A binder for this site on a TIGR01741 family protein from Clostridium has to cope with mixed chemistry. Helices rich in aspartate and glutamate carry exposed hydrophobic side chains among their charges, and nearby lie a short strand and loops with backbone groups available for hydrogen bonding. Burying the nonpolar patches means also finding partners for the polar groups that lose their water.

The target sequence is MEKELDRLYNELVNHIVSMIPTGWKKIFFLGEVEKNKSTYNITFYFVDDNNFIQRAFDIPDKYNVSEEIFDDLLIEANDIMIKIYDCFIKNNQKNWVQMYWNVSEEGKFSVEFSYNENIFKEMIPSLREIVWAYTKFNYIPKDKYSKELLNEYISKN

The starting design, a 91-residue minibinder, is DDDLDIEEETVTVGGREYVRLRVKGEPTPEVRRAAQRMARLARKSFAANPVFAESAAIAFLDLQNLGLTPERKAEFLRRIRRIFREAAAAS

All structures here are computed, and each reported effect rests on a model's assessment of the interface, with nothing measured. Each step mutates the baseline, meaning the best binder so far, which is at first the starting design.

Step 1 changes glycine 14 to alanine, tyrosine 18 to glutamate, alanine 56 to leucine and aspartate 62 to glutamate. Assuming the binder acquires these mutations, the complex is predicted to be less stable. In the baseline, the binder's Gly14 makes a backbone hydrogen bond with target Lys121, and its Tyr18 rests on target Ile124. A carboxylate is a poor partner for isoleucine, but the mutant cannot be placed reliably, so the cause stays open. The baseline is kept.

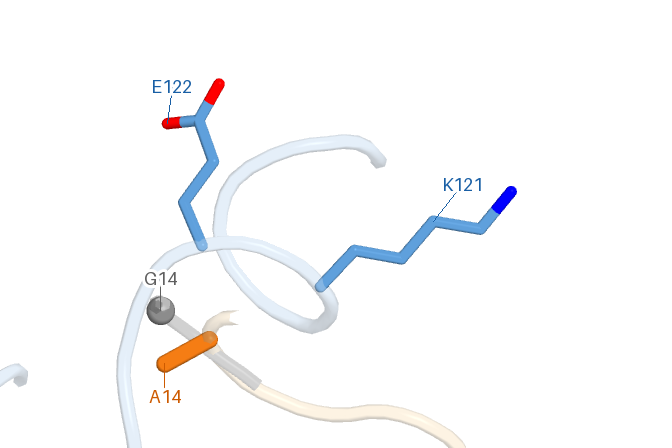
Glycine 14 to alanine near target Lys121 and Glu122, with the old side chain gray, the new one orange and target residues blue. Each close-up shows one of several predicted models, with close polar atoms joined by dashes; a bond that most other predictions lack is treated as absent in the text.

Step 2 changes arginine 16 to tyrosine, arginine 20 to histidine, glutamine 36 to leucine and arginine 40 to glutamine. If these go ahead, the baseline is expected to remain the better binder by far. Again no trustworthy pose emerges. On the binder's first helix, Gln36 had lain against target Asp71, Leu74 and Ile75, while Arg40 had formed salt bridges with target Glu67 and Asp71. Removing positive charge there is a plausible cost, though not an isolated one.

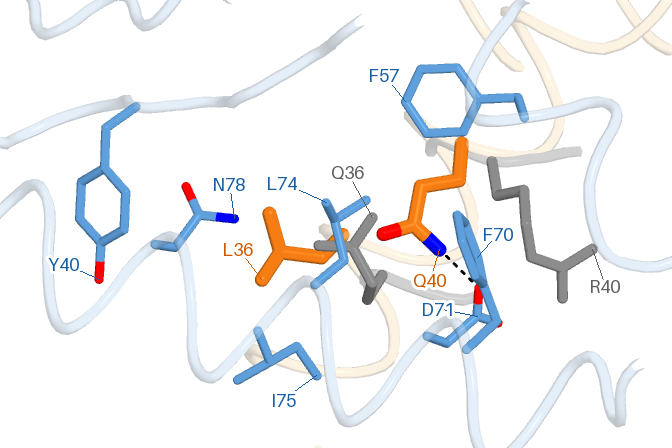
Arginine 40 to glutamine and glutamine 36 to leucine, with target Phe57, Phe70, Asp71, Leu74 and Ile75.

Step 3 changes lysine 44 to glutamate, proline 50 to valine, alanine 53 to serine and phenylalanine 60 to tyrosine. The modelled effect is that binding gets stronger. The binder's Ser53 gains a hydrogen bond to the backbone of target Tyr40, its Tyr60 reaches target Pro125, and its unchanged Asp62 now hydrogen bonds to target Tyr145. Val50 has no steady contact. These gains may outweigh an apparent penalty at binder position 44, where a salt bridge with target Asp61 becomes a meeting of like charges. All four mutations enter the baseline.

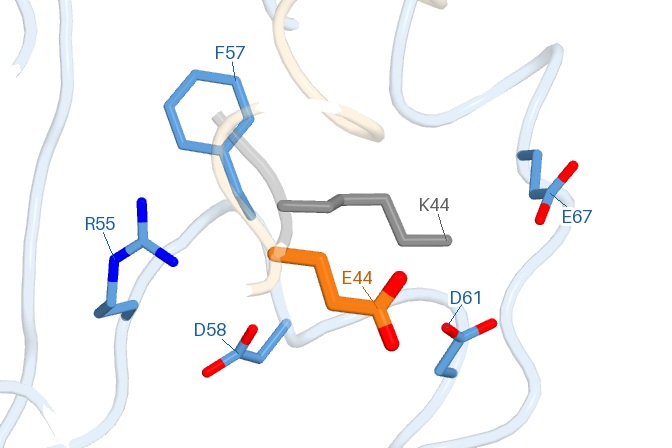
Lysine 44 to glutamate, with target Arg55, Phe57, Asp58, Asp61 and Glu67.

Step 4 changes arginine 33 to proline, arginine 40 to asparagine, serine 53 to alanine and aspartate 62 to glutamate. Against the baseline, the set is predicted to give a poorer binder. The binder's Pro33 touches target Ile75 but gives up the salt bridge to Asp72, and its Asn40 trades salt bridges for a hydrogen bond to target Asp71. Ala53 cannot keep the serine's hydrogen bond, whereas Glu62 keeps its bond to target Tyr145. Lost charge pairing and a proline in the helix are both suspects, and the set is dropped.

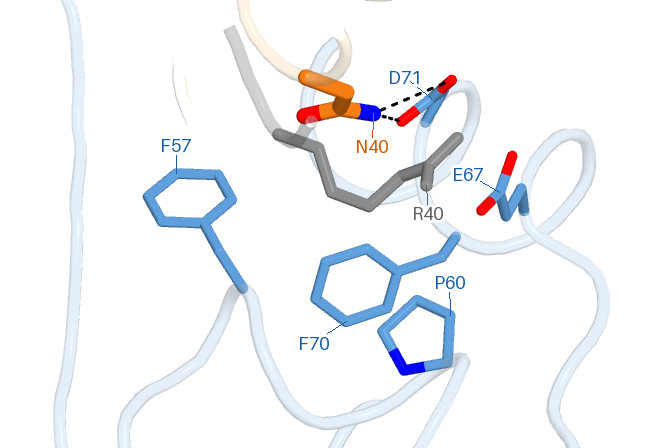
Arginine 40 to asparagine, with target Phe57, Pro60, Glu67, Phe70 and Asp71.

Step 5 changes arginine 32 to leucine. With this mutation, the modelled complex is about as stable as before. The binder's leucine still lies on target Ile75 but cannot pair with Asp79, suggesting that this salt bridge is dispensable while the nonpolar contact survives. The baseline keeps its arginine.

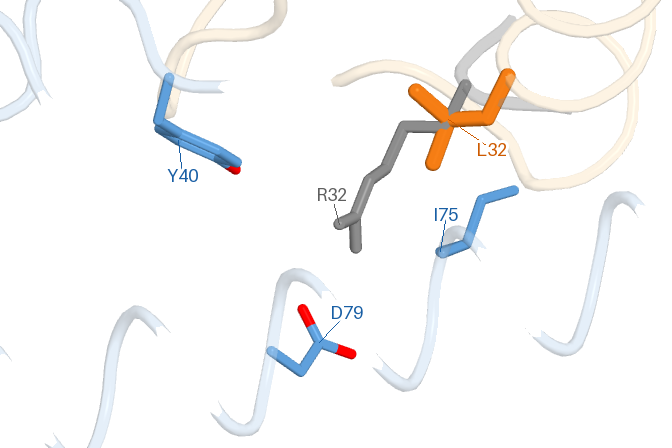
Arginine 32 to leucine, with target Tyr40, Ile75 and Asp79.

Step 6 changes arginine 37 to leucine. If it goes ahead, the baseline is expected to be roughly matched as a binder. The arginine only grazes target Asp71 and the leucine has no steady partner, so there seems little to lose, even though the binder's Arg43 also slips off target Phe57. The mutation is not retained.

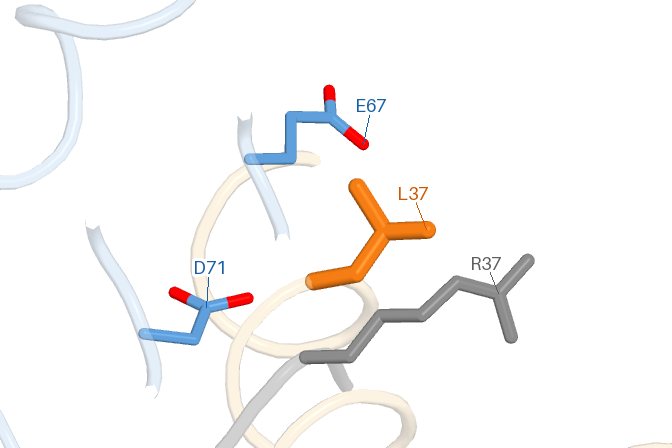
Arginine 37 to leucine, with target Glu67 and Asp71.

Step 7 changes glycine 14 to lysine and arginine 16 to histidine. The predicted effect is that binding gets weaker. The binder's Lys14 merely brushes target Lys121 and Glu122, without the backbone hydrogen bond, perhaps because the loop needs a conformation that glycine adopts most easily. Its His16, shorter and mostly neutral, loses the arginine's salt bridge to target Glu152. Either loss could matter, and the baseline stands.

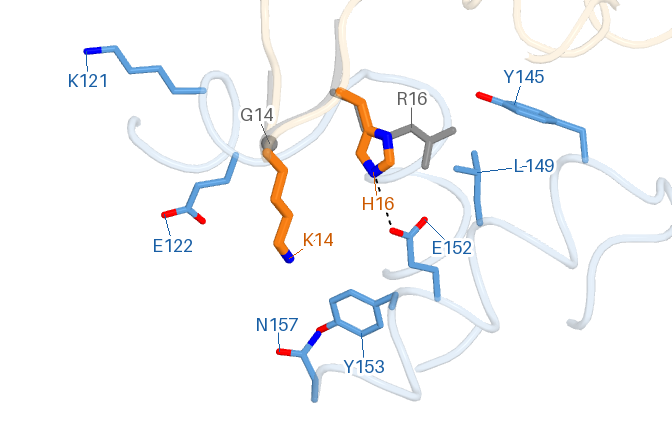
Glycine 14 to lysine and arginine 16 to histidine, with target residues including Lys121, Glu122 and Glu152.

Step 8 changes valine 19 to leucine and serine 55 to glutamate. Relative to the baseline, the pair is predicted to make a better binder. The contacts do not explain it: neither new side chain holds onto the target, and the binder's Ser55 had both touched target Tyr40 and hydrogen bonded to its backbone. Elsewhere, binder Val13 gains contact with target Glu122 and binder Arg43 loses Phe57. Both mutations are carried forward.

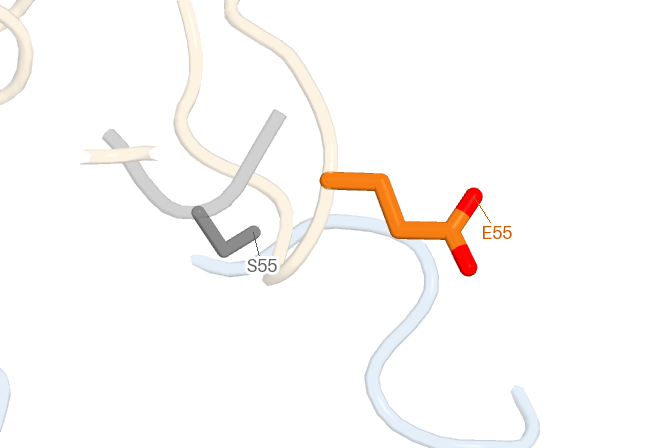
Serine 55 to glutamate, with the old binder laid onto the new pose and no target residue close enough to draw.

Step 9 changes arginine 33 to serine, glutamine 36 to phenylalanine, arginine 40 to serine and alanine 48 to proline. Assuming the binder takes these on, the complex is expected to be less stable. The short serines forfeit salt bridges to target Glu68 and Asp72 from position 33, and to Glu67 and Asp71 from position 40. The binder's Phe36 covers the same patch as the glutamine but loses a hydrogen bond to target Asn78, and its Pro48 hardly reaches the target. The helix probably gives up too much polar pairing, and the baseline is unchanged.

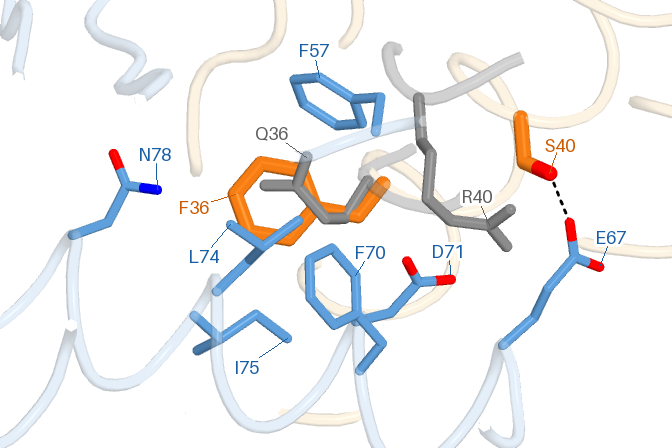
Glutamine 36 to phenylalanine and arginine 40 to serine, with target residues including Glu67, Asp71, Leu74, Ile75 and Asn78.

Step 10 changes glycine 25 to tyrosine, proline 29 to lysine, lysine 73 to tyrosine and isoleucine 80 to valine. If these go ahead, the baseline is predicted to be outperformed by a wide margin. None of these positions has a steady target contact before or after. An effect on the binder's own fold is conceivable, but the interface offers no explanation and no single mutation can be credited. The four join the baseline.

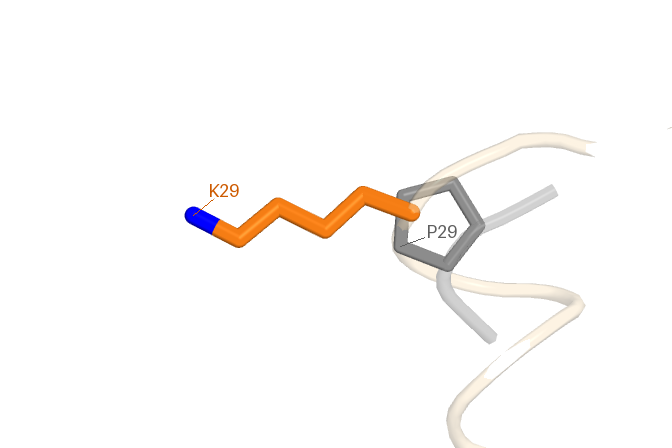
Proline 29 to lysine, with no target residue close enough to draw.

Step 11 changes aspartate 62 to glutamine. The predicted effect is that binding gets much weaker. The binder's aspartate lies against target Tyr145 and hydrogen bonds to it, while glutamine does neither. The pose shifts, bringing new salt bridges to target Glu34 and Glu67 but breaking the one between binder Arg16 and target Glu152. Since glutamate kept the Tyr145 bond in step 4, the carboxylate seems to matter more than chain length for this contact. Asp62 stays.

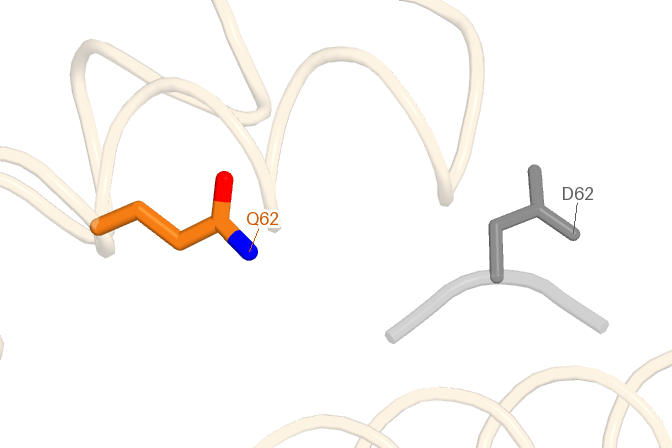
Aspartate 62 to glutamine, with the old binder laid onto the new pose and no target residue close enough to draw.

Step 12 changes glutamine 36 to isoleucine. Against the baseline, this is predicted to leave a poorer binder. The isoleucine keeps target Asp71, Leu74 and Ile75 and even adds Phe57, so lost packing is not the explanation. A polar amide may simply suit a patch bordered by target Asp71 and Asn78 better than a hydrocarbon does. The baseline keeps Gln36.

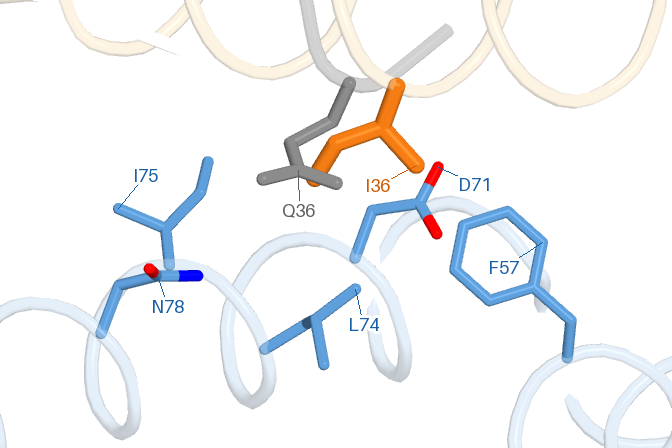
Glutamine 36 to isoleucine, with target Phe57, Asp71, Leu74, Ile75 and Asn78.

Step 13 changes alanine 56 to serine. Once the binder acquires it, the computed complex is more stable. Neither side chain has a steady target contact, but nearby the binder's Val50 gains a backbone hydrogen bond to target Asn41, and its Phe52 replaces Val51 against that residue. The serine may act indirectly, by adjusting how this segment meets the target's strand. It becomes part of the baseline.

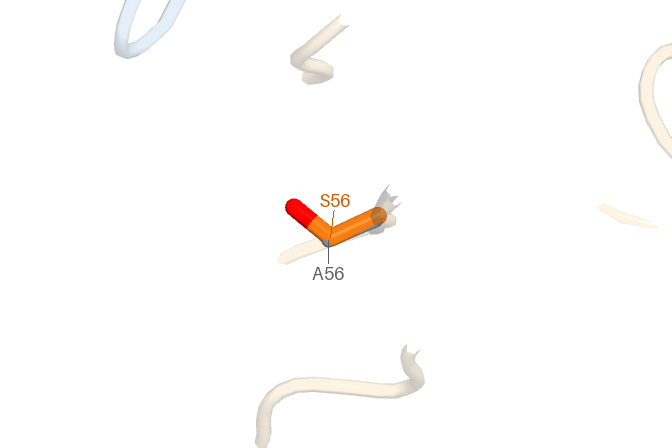
Alanine 56 to serine, with no target residue close enough to draw.

Step 14 changes arginine 16 to serine, arginine 40 to lysine, aspartate 62 to methionine and asparagine 65 to serine. If these are made, the baseline is expected to stay far ahead. The binder's Ser16 loses target Glu152, and its Met62 and Ser65 both let go of target Tyr145. Lys40 keeps a positive charge but pairs with target Asp61 and Glu67 instead of Glu67 and Asp71. Step 11 makes the lost carboxylate a leading suspect, and the set is discarded.

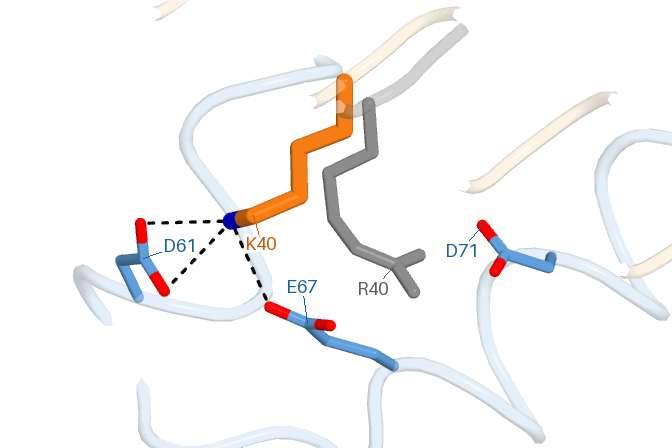
Arginine 40 to lysine, with target Asp61, Glu67 and Asp71.

Step 15 changes arginine 32 to tryptophan, asparagine 49 to tyrosine, phenylalanine 52 to asparagine and isoleucine 58 to serine. The expected effect is that binding gets much weaker. The binder's Asn49 had hydrogen bonded to target Arg55, Glu129 and, through a backbone bond, Ser126; tyrosine only leans on Ser126. Asn52 keeps the backbone bond to target Tyr40 but loses the ring's packing. Trp32 touches target Tyr40 and Ile75 without pairing with Asp79, and Ser58 loses a marginal contact. Positions 49 and 52 look the likeliest causes, and the baseline holds.

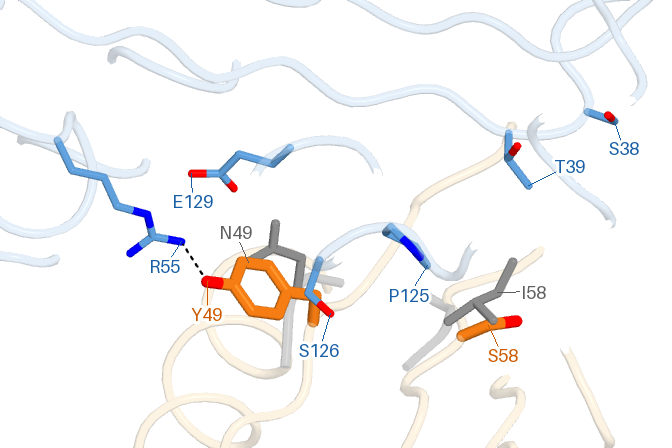
Asparagine 49 to tyrosine and isoleucine 58 to serine, with target Ser38, Thr39, Arg55, Pro125, Ser126 and Glu129.

Step 16 changes tyrosine 18 to tryptophan, arginine 43 to tyrosine, alanine 47 to asparagine and tyrosine 60 to phenylalanine. Compared with the baseline, the binder is predicted to be about unchanged. Its Trp18 still covers target Ile124, and its Phe60 covers Ile124 and Pro125, so ring can apparently replace ring. Tyr43 keeps target Phe57 and adds contact with Arg55 and a hydrogen bond to Asp58. Asn47 exchanges a backbone bond to target Ser126 for a bond to Asp143. The new contacts bring no net gain, and none of the mutations is kept.

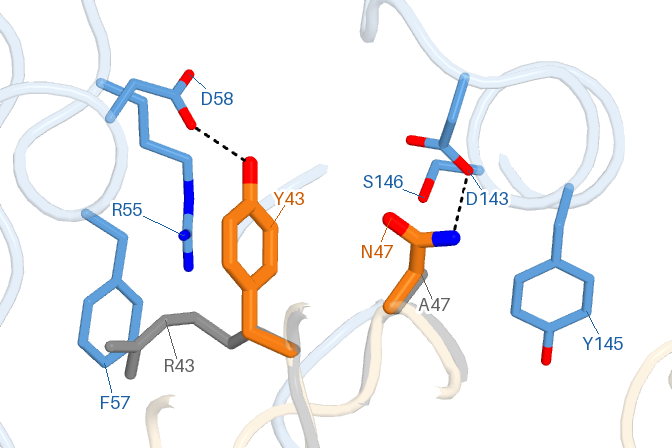
Arginine 43 to tyrosine and alanine 47 to asparagine, with target residues including Arg55, Phe57, Asp58 and Asp143.

Step 17 changes arginine 32 to tryptophan and phenylalanine 52 to tyrosine. Assuming the binder gains both, the complex is predicted to be about as stable as before. Its Trp32, like the earlier leucine, holds target Ile75 without the salt bridge. Its Tyr52 preserves both backbone bonding and packing with target Tyr40, though it leaves Asn41. This makes Trp32 an unlikely sole cause of the drop in step 15. The baseline stays.

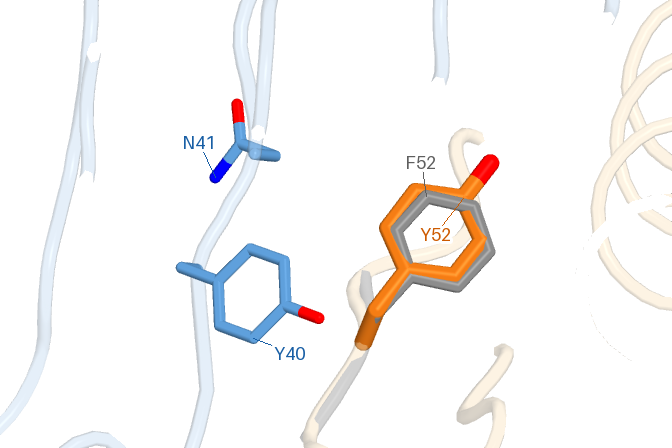
Phenylalanine 52 to tyrosine, with target Tyr40 and Asn41.

Step 18 changes glutamine 36 to arginine, arginine 43 to tyrosine, phenylalanine 52 to threonine and asparagine 65 to tryptophan. If these go ahead, the baseline is predicted to remain much the better binder. The binder's Thr52 loses its hold on target Tyr40 and Asn41, its Val50 loses the backbone bond to Asn41, and its Arg36 no longer reaches target Ile75. Tyr43 stays on target Phe57, and Trp65 spreads over target Lys144, Tyr145 and Glu148. That extra surface apparently cannot offset the losses, and the set is dropped.

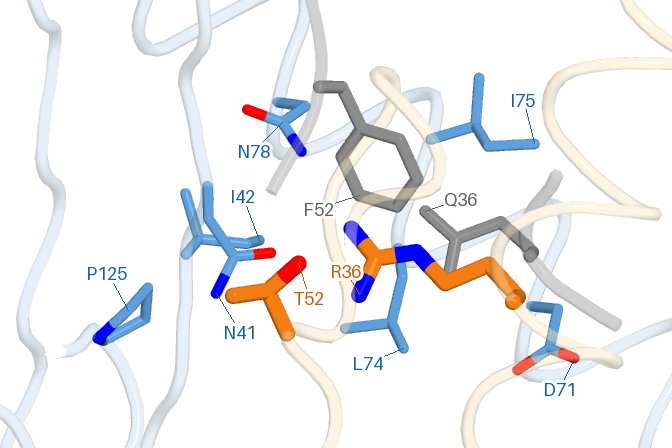
Glutamine 36 to arginine and phenylalanine 52 to threonine, with target residues including Asn41, Asp71, Leu74 and Ile75.

The best design is therefore the baseline from step 13, which carries the mutations of steps 3, 8, 10 and 13. It has a confidently modelled interface and is predicted to bind far better than the start.

Its sequence is DDDLDIEEETVTVGGREYLRLRVKYEPTKEVRRAAQRMARLARESFAANVVFSEESAIAYLDLQNLGLTPERYAEFLRRVRRIFREAAAAS

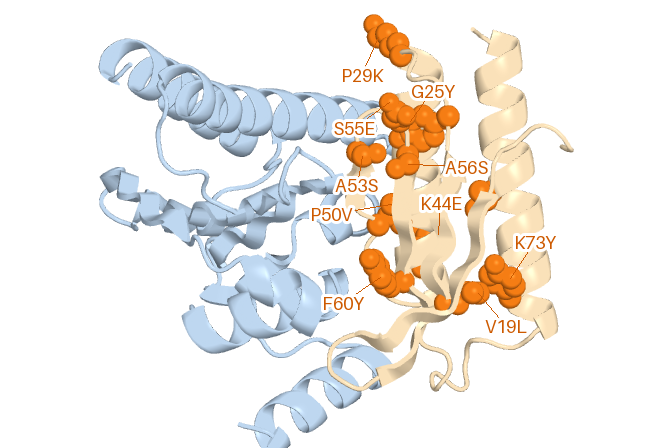
The whole final complex, with the target pale blue, the binder pale orange and side chains that differ from the start as orange spheres.

The predictions favor a binder that places polar groups precisely around the target's exposed nonpolar patches. The clearest single-mutation evidence supports a carboxylate at binder position 62, facing target Tyr145, and glutamine at 36, over target Asp71, Leu74 and Ile75. Serine at 56 also helps, apparently indirectly. Grouped mutations point, less certainly, to arginines at binder positions 16, 33 and 40 for target Glu152, Asp72 and the Glu67 and Asp71 pair, to glycine at 14 for the backbone bond with target Lys121, and to asparagine at 49 for target Arg55, Ser126 and Glu129.

Aromatic rings are favored at binder position 52, against target Tyr40, and at 18 and 60, over target Ile124 and Pro125, with some freedom in the choice of ring. Positions 32 and 37 tolerate losing their charge. The mutations of step 10 are worth keeping together, although they lie outside the interface. What the predictions discourage is neutralizing Asp62, making position 36 hydrophobic, shortening the paired arginines, or putting a small polar side chain at 52.